# Mutational analysis of a minibinder against a Legionella amidase

The target was a nicotinamidase-related amidase from Legionella.

Target sequence: MKNNALIIIDFINDLTHPHGKVAKGHELLQKNHVIERVNQSIDHARKNDWLLVFVRVGFSDHYPECLQNSPIFAQLPQKEALKLGTWGTNFLDSLHLKQDDLIITKHRISPFYGTELDLILRTHPIKNVFVSGFSTDMAVQSMVREGHDRGYNMIVIIDACSAHTEENHHASLLSLSRLAQLMHANDLQML

Starting minibinder sequence: MSAPFLNEEALAEYILSELERELQRAIDDGDDGSDDEIASLRREIASLQAYLDEVRRENGLDQ

Modelled complex:
């Protein structure tokens, strides 16, 4: 399907691994079997020849891309969190990531801002953008809101997303349902 | 009526069922810190139930 893309956002060690430097959501990921649903979605996308994109947030040495006036980003240089070239910005080992997969590095909450993502989606072209990621209330929400405004058909795979709390996850799904179609990973086969 | 996509009612029902499971688990666990969790879950359930009631009422008005 050359019109479909699956975007996998920020399942990286510093954010989602128990030993990550800013990982507050790892227990919920494990409890809800989120990575299993992410991998089910990845496997579906490969089987159907979808465009598959892995997105990570990360910063270079000395953090030149990092907003110093941001409550969420300003603490990262001191913690040495989300530093490119370290284990912290590697994807979780359990993801069905392959060596030649497309990886986009972002420096903001939005996967679009300051990246090649929109260019790549337009080039194929892509019409339907399926989203999996962490966290539902931040990067996933930004992806969906911006993708909607850019004119893509946005679909959220709700059990392949997670936040640091169930509350934040559910609240995000309710607001995003106004902008995107929502589905479970297991129902991808019905497309 | 697309089978793979959740409409407003189905989404609210799904979230409500997840919250009810969490509430029962918190009650069954019975630990010292769970009263705040139980109170928070009850508030969230009540808010979502009110939302679901509104969605169902609007759908009934379209009959």
């Amino acid at each position: 399907m050359k019109n479909n893309a699956l975007i996998i956002i920020d399942f990286i060690n510093d954010l989602t691994h128990p030993h990550g430097k800013v990982a507050k959501g790892h227990e919920l990921l494990q409890k809800n079997h989120v990575i299993e649903r992410v991998n089910q979605s990845i496997d579906h996308a490969r089987k159907n020849d979808w465009l598959l994109v892995f997105v990570r947030v990360g910063f270079s040495d000395h953090y030149p891309e990092c907003l110093q006036n941001s409550p969420i980003f300003a603490q990262l240089p001191q913690k040495e969190a989300l530093k490119l070239g370290t284990w912290g910005t590697n994807f979780l080992d359990s993801l069905h990531l392959k060596q030649d997969d497309l990886i986009i590095t972002k420096h903001r909450i939005s996967p679009f801002y300051g990246t090649e993502l929109d260019l790549i989606l337009r080039t194929h072209p892509i019409k339907n953008v399926f989203v999996s990621g962490f966290s539902t209330d931040m990067a996933v929400q930004s992806m969906v809101r911006e993708g909607h405004d850019r004119g893509y058909n946005m679909i959220v795979i709700i059990d392949a997303c997670s936040a640091h709390t169930e509350e934040n996850h559910h609240a995000s799904l309710l607001s995003l349902s106004r902008l995107a179609q929502l589905m479970h990973a297991n129902d991808l086969q019905m497309l | 009526m697309s089978a793979p996509f959740l409409n407003e009612e189905a989404l609210a029902e799904y979230i409500l069922s997840e919250l009810e499971r969490e509430l029962q688990r918190a009650i069954d666990d019975g630990d010292d810190g769970s009263d705040d969790e139980i109170a928070s879950l009850r508030r969230e359930i009540a808010s979502l139930q009110a939302y679901l009631d509104e969605v169902r009422r609007e759908n009934g008005l379209d009959q």

All structures and binding effects reported here were predicted by computation, not measured.

## 1. Leu6Ala and Arg25Lys

Binder Leu6, in the N-terminal loop, formed a backbone-to-backbone hydrogen bond with target Leu182, while Arg25, in binder helix 1, lay near the like-charged target Lys31. When Leu6Ala and Arg25Lys were tried, predicted binding dropped sharply. No reliable binding mode emerged, and the starting sequence remained the working design. Alanine can form the same backbone bond, so any cost at position 6 probably arose from the lost side chain.

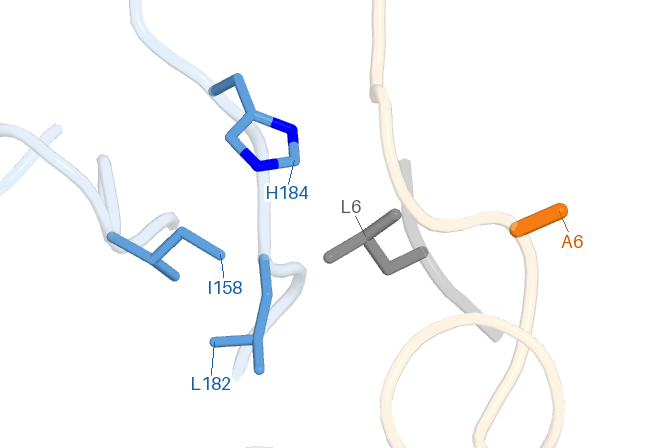
Leu6Ala overlaid on the earlier pose near target Ile158, Leu182 and His184, with the old side chain gray, the new one orange and target residues blue. Only one of the repeated predictions is pictured each time, with dashes for its possible hydrogen bonds; only those that persist from model to model count as bonds in the text.

## 2. Pro4Ala and Ser40Met

Binder loop residue Pro4 rested against target Met190, and Ser40, in binder helix 2, had no consistent partner. In the presence of Pro4Ala and Ser40Met, modelled binding appeared essentially unaffected, and neither was kept. Ala4 still reached Met190, Met40 grazed target Glu167, and binder Phe5 gained contact with target Leu191. The proline ring therefore seemed dispensable.

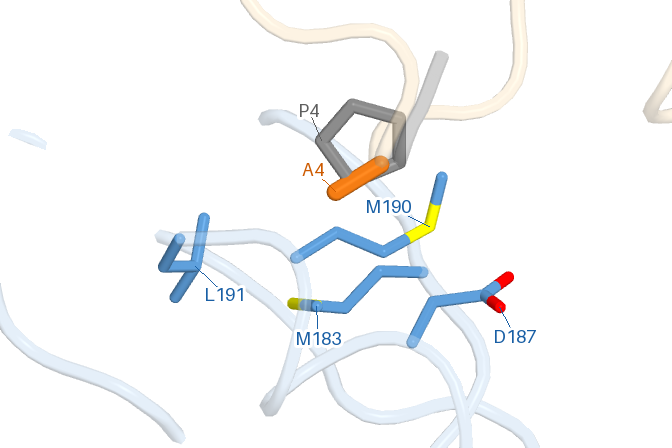
Pro4Ala beside target Met183, Asp187, Met190 and Leu191.

## 3. Leu11Lys and Glu22Asp

In binder helix 1, Leu11 sat against target Leu173, Leu174 and Leu182, and Glu22 lay near target Glu166. With Leu11Lys and Glu22Asp, the binder was predicted to hold the target far less firmly. It could not be placed with confidence and was discarded. Aspartate preserved the charge at position 22, so the likelier cause was the cost of burying a charged lysine among leucines.

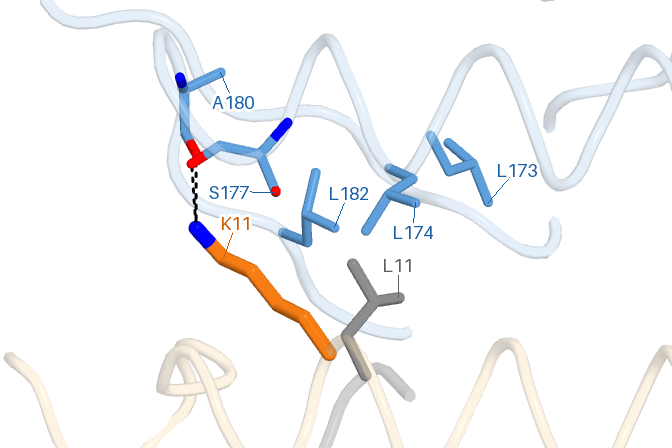
Leu11Lys with target Leu173, Leu174, Ser177 and Leu182.

## 4. Phe5Thr and Glu22Ile

Binder Phe5 lay across the target strand residues Ile155, Gln181 and Met183, while binder Glu22 faced the like charge of target Glu166. With Phe5Thr and Glu22Ile, the binder ranked far below the working design in predicted binding and was set aside. No dependable complex was obtained. A small, polar threonine probably could not cover the surface occupied by the ring, although this design did not separate the two mutations.

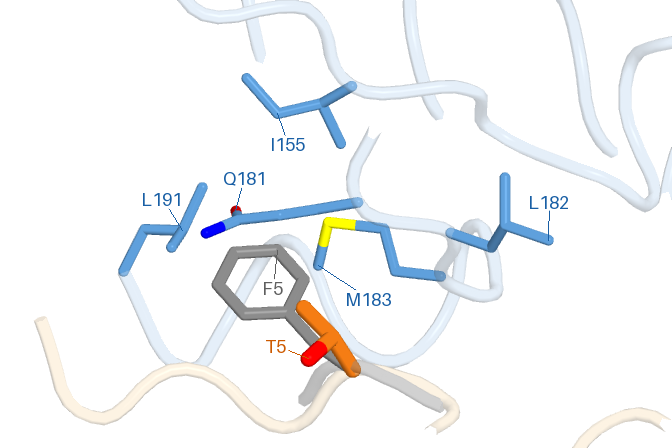
Phe5Thr with target Ile155, Gln181 and Met183.

## 5. Phe5Ile and Ile15Val

Phe5Ile replaced the binder ring that covered target Ile155, Gln181 and Met183, and Ile15Val shortened a helix 1 residue touching target His170 and Leu174. The computed effect on binding was strongly unfavorable, and the pair was rejected. The binder's position became uncertain. Both replacements were hydrophobic, suggesting that size or shape also mattered at one or both sites.

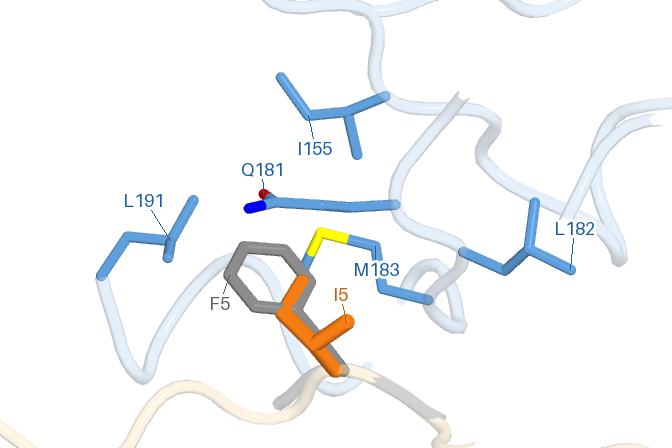
Phe5Ile near target Ile155, Gln181, Met183 and Leu191.

## 6. Asn7Thr and Tyr51His

Binder loop residue Asn7 made no lasting target contact, and Tyr51, in binder helix 2, only brushed target Leu174. The Asn7Thr and Tyr51His variant's predicted grip on the target was tighter than before, and it became the working design. Neither Thr7 nor His51 touched the target consistently, so their contacts did not explain the gain.

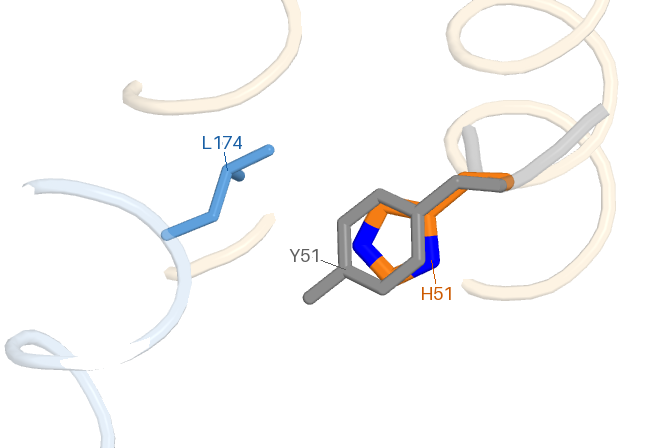
Tyr51His beside target Leu174.

## 7. Leu6Ala and Arg25Gln

In the new working design, binder Leu6 lay against target Leu182 and His184 in addition to its backbone bond, and binder Arg25 touched target Lys31. When Leu6Ala and Arg25Gln were tried, modelled binding fell steeply. The design lacked a well-defined placement and was dropped. Leu6Ala had now accompanied large losses with different partners, suggesting that the leucine side chain helped hold the loop against the target strand.

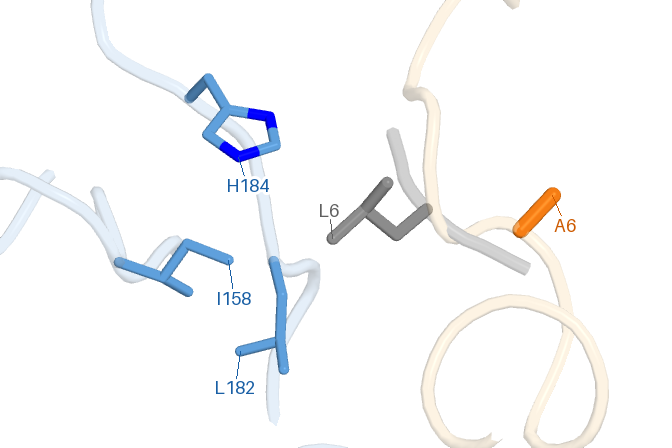
Leu6Ala with target Ile158, Leu182 and His184.

## 8. Ile15Leu and Glu18Leu

Binder Ile15 contacted target His170 and Leu174, and Glu18, a turn further along helix 1, sat near the acidic target Glu166. In the presence of Ile15Leu and Glu18Leu, predicted binding appeared greatly diminished, and neither was retained. Leu15 kept the same partners, while Leu18 only skimmed His170. These contacts did not account for the loss, although isoleucine's branching may have fitted the site better.

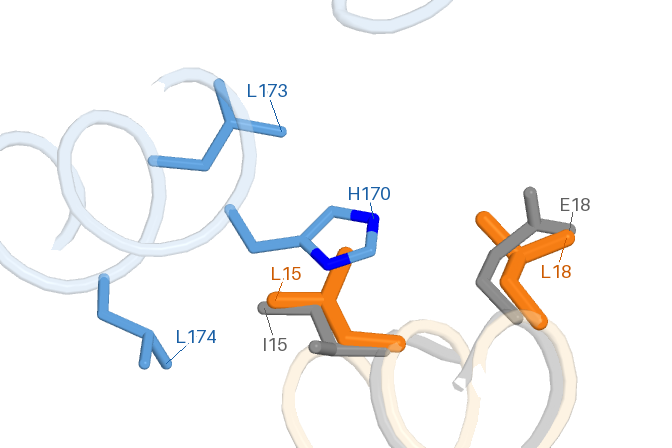
Ile15Leu and Glu18Leu with target His170, Leu173 and Leu174.

## 9. Phe5Gln and Leu11Ala

Binder Phe5 covered the target strands, and binder Leu11 met the target's leucine cluster. With Phe5Gln and Leu11Ala, the binder was expected to hold the target much less firmly. No credible bound arrangement was found, and the working design stood. A polar amide at one site and a methyl group at the other probably left too little hydrophobic surface to bury.

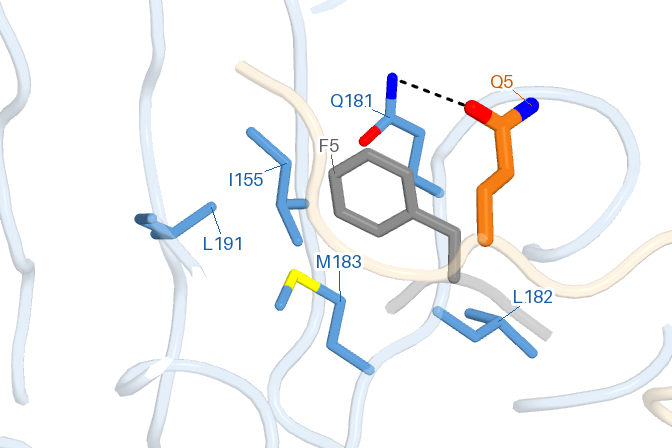
Phe5Gln alongside target Ile155, Gln181 and Met183.

## 10. Phe5Trp, Ser40His and Glu44His

Binder Phe5 touched target Ile155, Gln181 and Met183; in binder helix 2, Ser40 grazed target Glu167 and Glu44 lay near that same acid. With Phe5Trp, Ser40His and Glu44His, the binder ranked below the working design in computed binding and was not adopted. Trp5 retained the strand contacts, His40 hydrogen-bonded to Glu167, and His44 rested against it. The loss was not evident from these contacts. The larger ring may have fitted less well, but the histidines could also have been responsible.

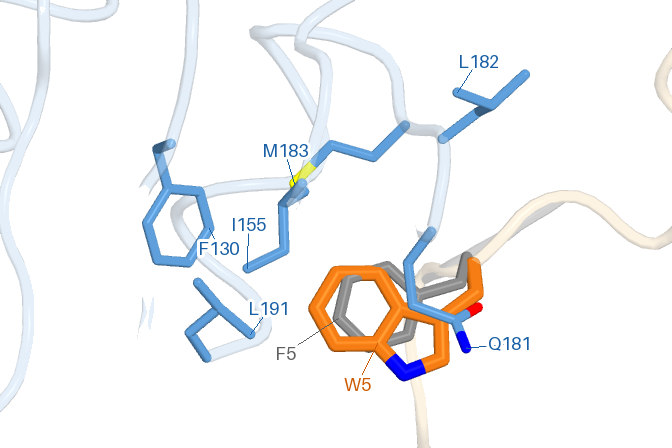
Phe5Trp with target Phe130, Ile155, Gln181 and Met183.

## 11. Leu11Ala, Glu22Asn and Leu48Ala

Leu11Ala trimmed the binder's contact with the target leucine cluster, Glu22Asn neutralized a residue touching target Glu166, and Leu48Ala shortened a helix 2 residue that brushed target Leu174. The predicted effect on binding was highly unfavorable, and all were discarded. The complex could not be modelled reliably. Lost packing at position 11 was a plausible cause, consistent with the earlier replacements there.

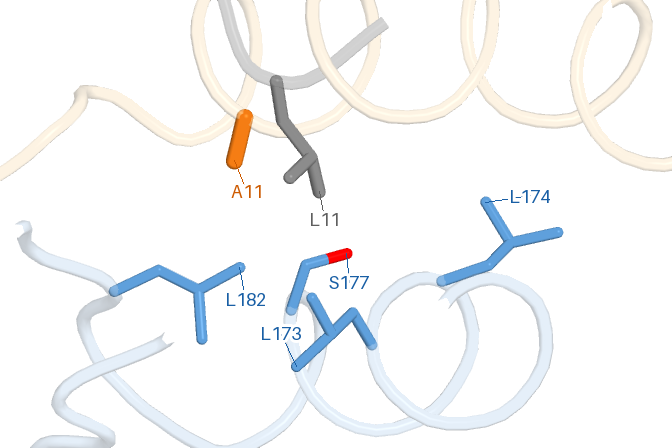
Leu11Ala with target Leu173, Leu174, Ser177 and Leu182.

## 12. Leu11Lys, Tyr14Arg and Arg25Ala

Along binder helix 1, Leu11 met the target leucines, Tyr14 lay against target Ile158 and His184, and Arg25 touched target Lys31. The modelled grip of the Leu11Lys, Tyr14Arg and Arg25Ala variant was far looser than before, and it was rejected. Its orientation on the target was unresolved. Positive charges at positions 11 and 14 were probably ill suited to this largely nonpolar surface.

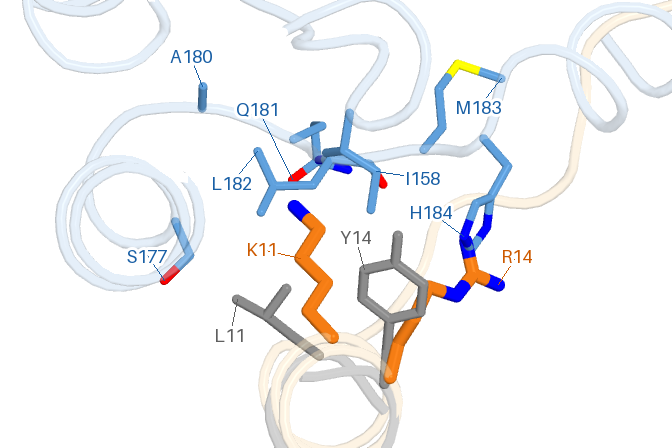
Leu11Lys and Tyr14Arg overlaid on the earlier pose near target Ile158, Ser177, Leu182 and His184.

## 13. Leu11Phe and Ile15Met

Binder Leu11 contacted target Leu173, Leu174 and Leu182, and binder Ile15 contacted target His170 and Leu174. When Leu11Phe and Ile15Met were tried, computed binding dropped markedly, leaving the working design unchanged. Phe11 kept the leucine contacts and also reached target Ser177, whereas Met15 retained His170 but lost Leu174. The bulkier ring and flexible methionine may have disturbed a close fit around Leu174.

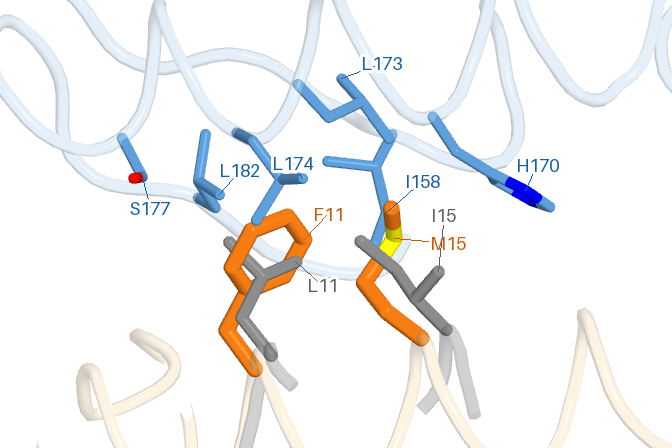
Leu11Phe and Ile15Met with target His170, Leu173, Leu174, Ser177 and Leu182.

## 14. Phe5Leu and Leu19Arg

Binder Phe5 rested on the target strands, and Leu19, in binder helix 1, on target His170. In the presence of Phe5Leu and Leu19Arg, predicted binding appeared severely diminished. No trustworthy placement emerged, and the pair was dropped. Leucine may have been a poor substitute for a flat ring, and arginine may have disrupted packing against His170.

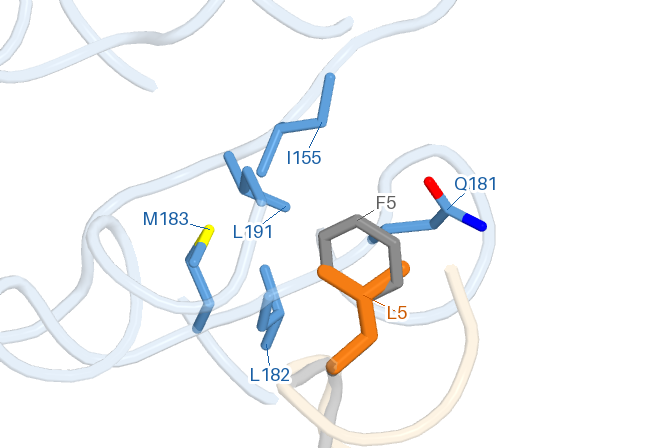
Phe5Leu near target Ile155, Gln181 and Met183.

## 15. Phe5Ala and Arg25Ala

Binder Phe5 contacted target Ile155, Gln181 and Met183, and binder Arg25 adjoined target Lys31. With Phe5Ala and Arg25Ala, the binder ranked far below the working design in expected affinity and was not kept. As with every nonaromatic replacement at position 5, the binding mode was uncertain. This pattern implicated the ring, although it was never mutated alone.

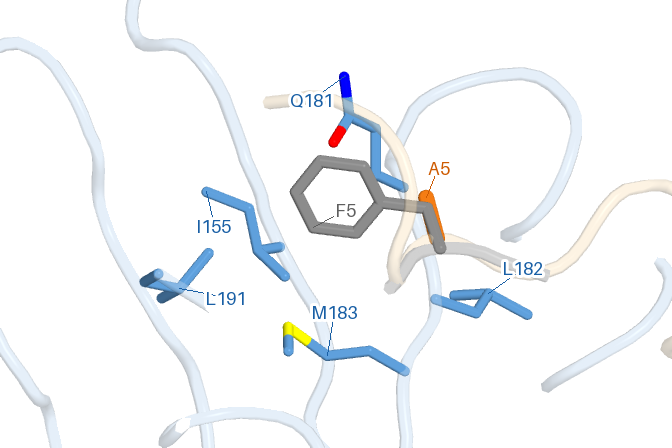
Phe5Ala beside target Ile155, Gln181 and Met183.

## 16. Glu22Ile and Arg25Gln

Glu22Ile and Arg25Gln neutralized binder residues that touched the like-charged target Glu166 and Lys31, respectively. The computed effect on binding was approximately null, and the working design was retained. Ile22 lay against Glu166, while Gln25 had no regular partner. These charge pairings apparently cost little. The result also pointed to Phe5Thr and Leu6Ala as the main causes of the losses in designs 4 and 7.

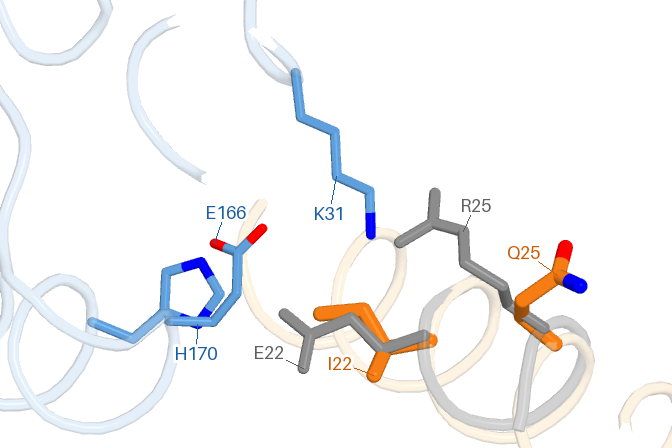
Glu22Ile and Arg25Gln with target Lys31, Glu166 and His170.

## 17. Met1Ser, Ala10Glu and Asp35Val

The binder's N-terminal Met1, helix 1 Ala10 and helix 2 Asp35 all lacked persistent target contacts. The predicted grip of the Met1Ser, Ala10Glu and Asp35Val variant was tighter than before, and it became the working design. None of the new residues engaged the target steadily, but binder Ala3 gained contact with target Met190. An indirect effect on the loop was possible, though no single mutation could be credited.

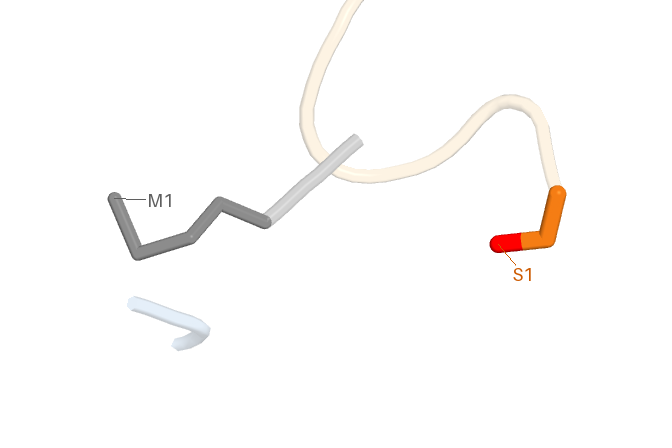
Met1Ser, with the old binder overlaid on the new pose and no target residue close enough to be drawn.

## 18. Tyr14Glu and Leu48Val

Binder Tyr14 lay against the target loop residues Ile158 and His184, and binder Leu48 lightly touched target Leu174. When Tyr14Glu and Leu48Val were tried, modelled binding rose, and both were carried forward. Glu14 hydrogen-bonded to His184, Val48 still grazed Leu174, and binder Glu44 gained a hydrogen bond to target His170. These carboxylate–histidine bonds may have outweighed the lost tyrosine packing, although the mutations were not assessed separately.

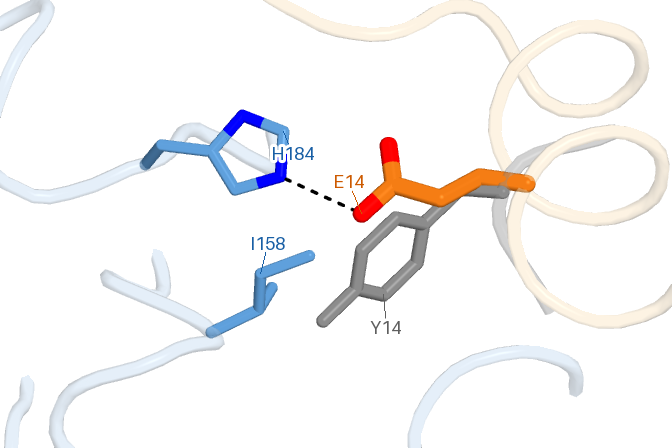
Tyr14Glu with target Ile158 and His184.

## Final design

Design 18 was the best overall, with predicted binding far better than that of the starting sequence. It carried Met1Ser, Asn7Thr, Ala10Glu, Tyr14Glu, Asp35Val, Leu48Val and Tyr51His.

Final sequence: SSAPFLTEEELAEEILSELERELQRAIDDGDDGSVDEIASLRREIASVQAHLDEVRRENGLDQ

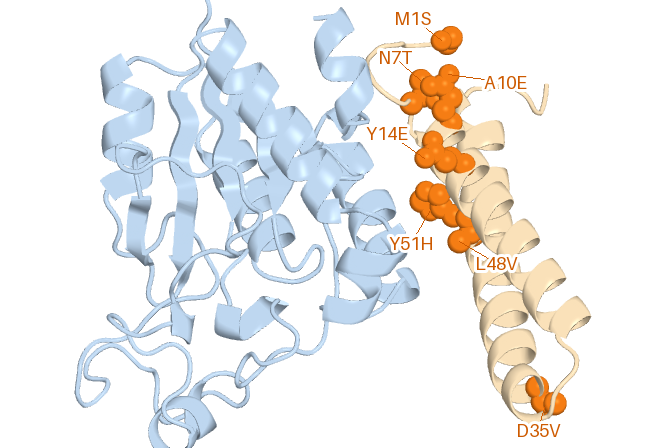
The final complex, with the target pale blue, the binder pale orange and side chains that differ from the start shown as orange spheres.

## Features favored by the predictions

The predictions favored a closely fitted hydrophobic interface. In the binder loop, this meant an aromatic residue, preferably phenylalanine, at position 5 over target Ile155, Gln181 and Met183, followed by a leucine whose backbone bonded to target Leu182. In binder helix 1, it meant Leu11 against target Leu173, Leu174 and Leu182, and Ile15 against target His170 and Leu174, with weaker evidence for binder Leu19.

Around this core, the best model paired binder Glu14 and Glu44 with target His184 and His170, respectively. Binder Glu22 formed a salt bridge with target Lys31 in that model, although positions 22 and 25 had earlier tolerated neutral residues.

Designs with small or nonaromatic residues at position 5, alanine at 6, charged, smaller or bulkier residues at 11, or even conservative replacements at 15 all fared poorly, though each carried other mutations. The predictions thus favored preserving binder Phe5, Leu6, Leu11 and Ile15 while varying positions outside that core.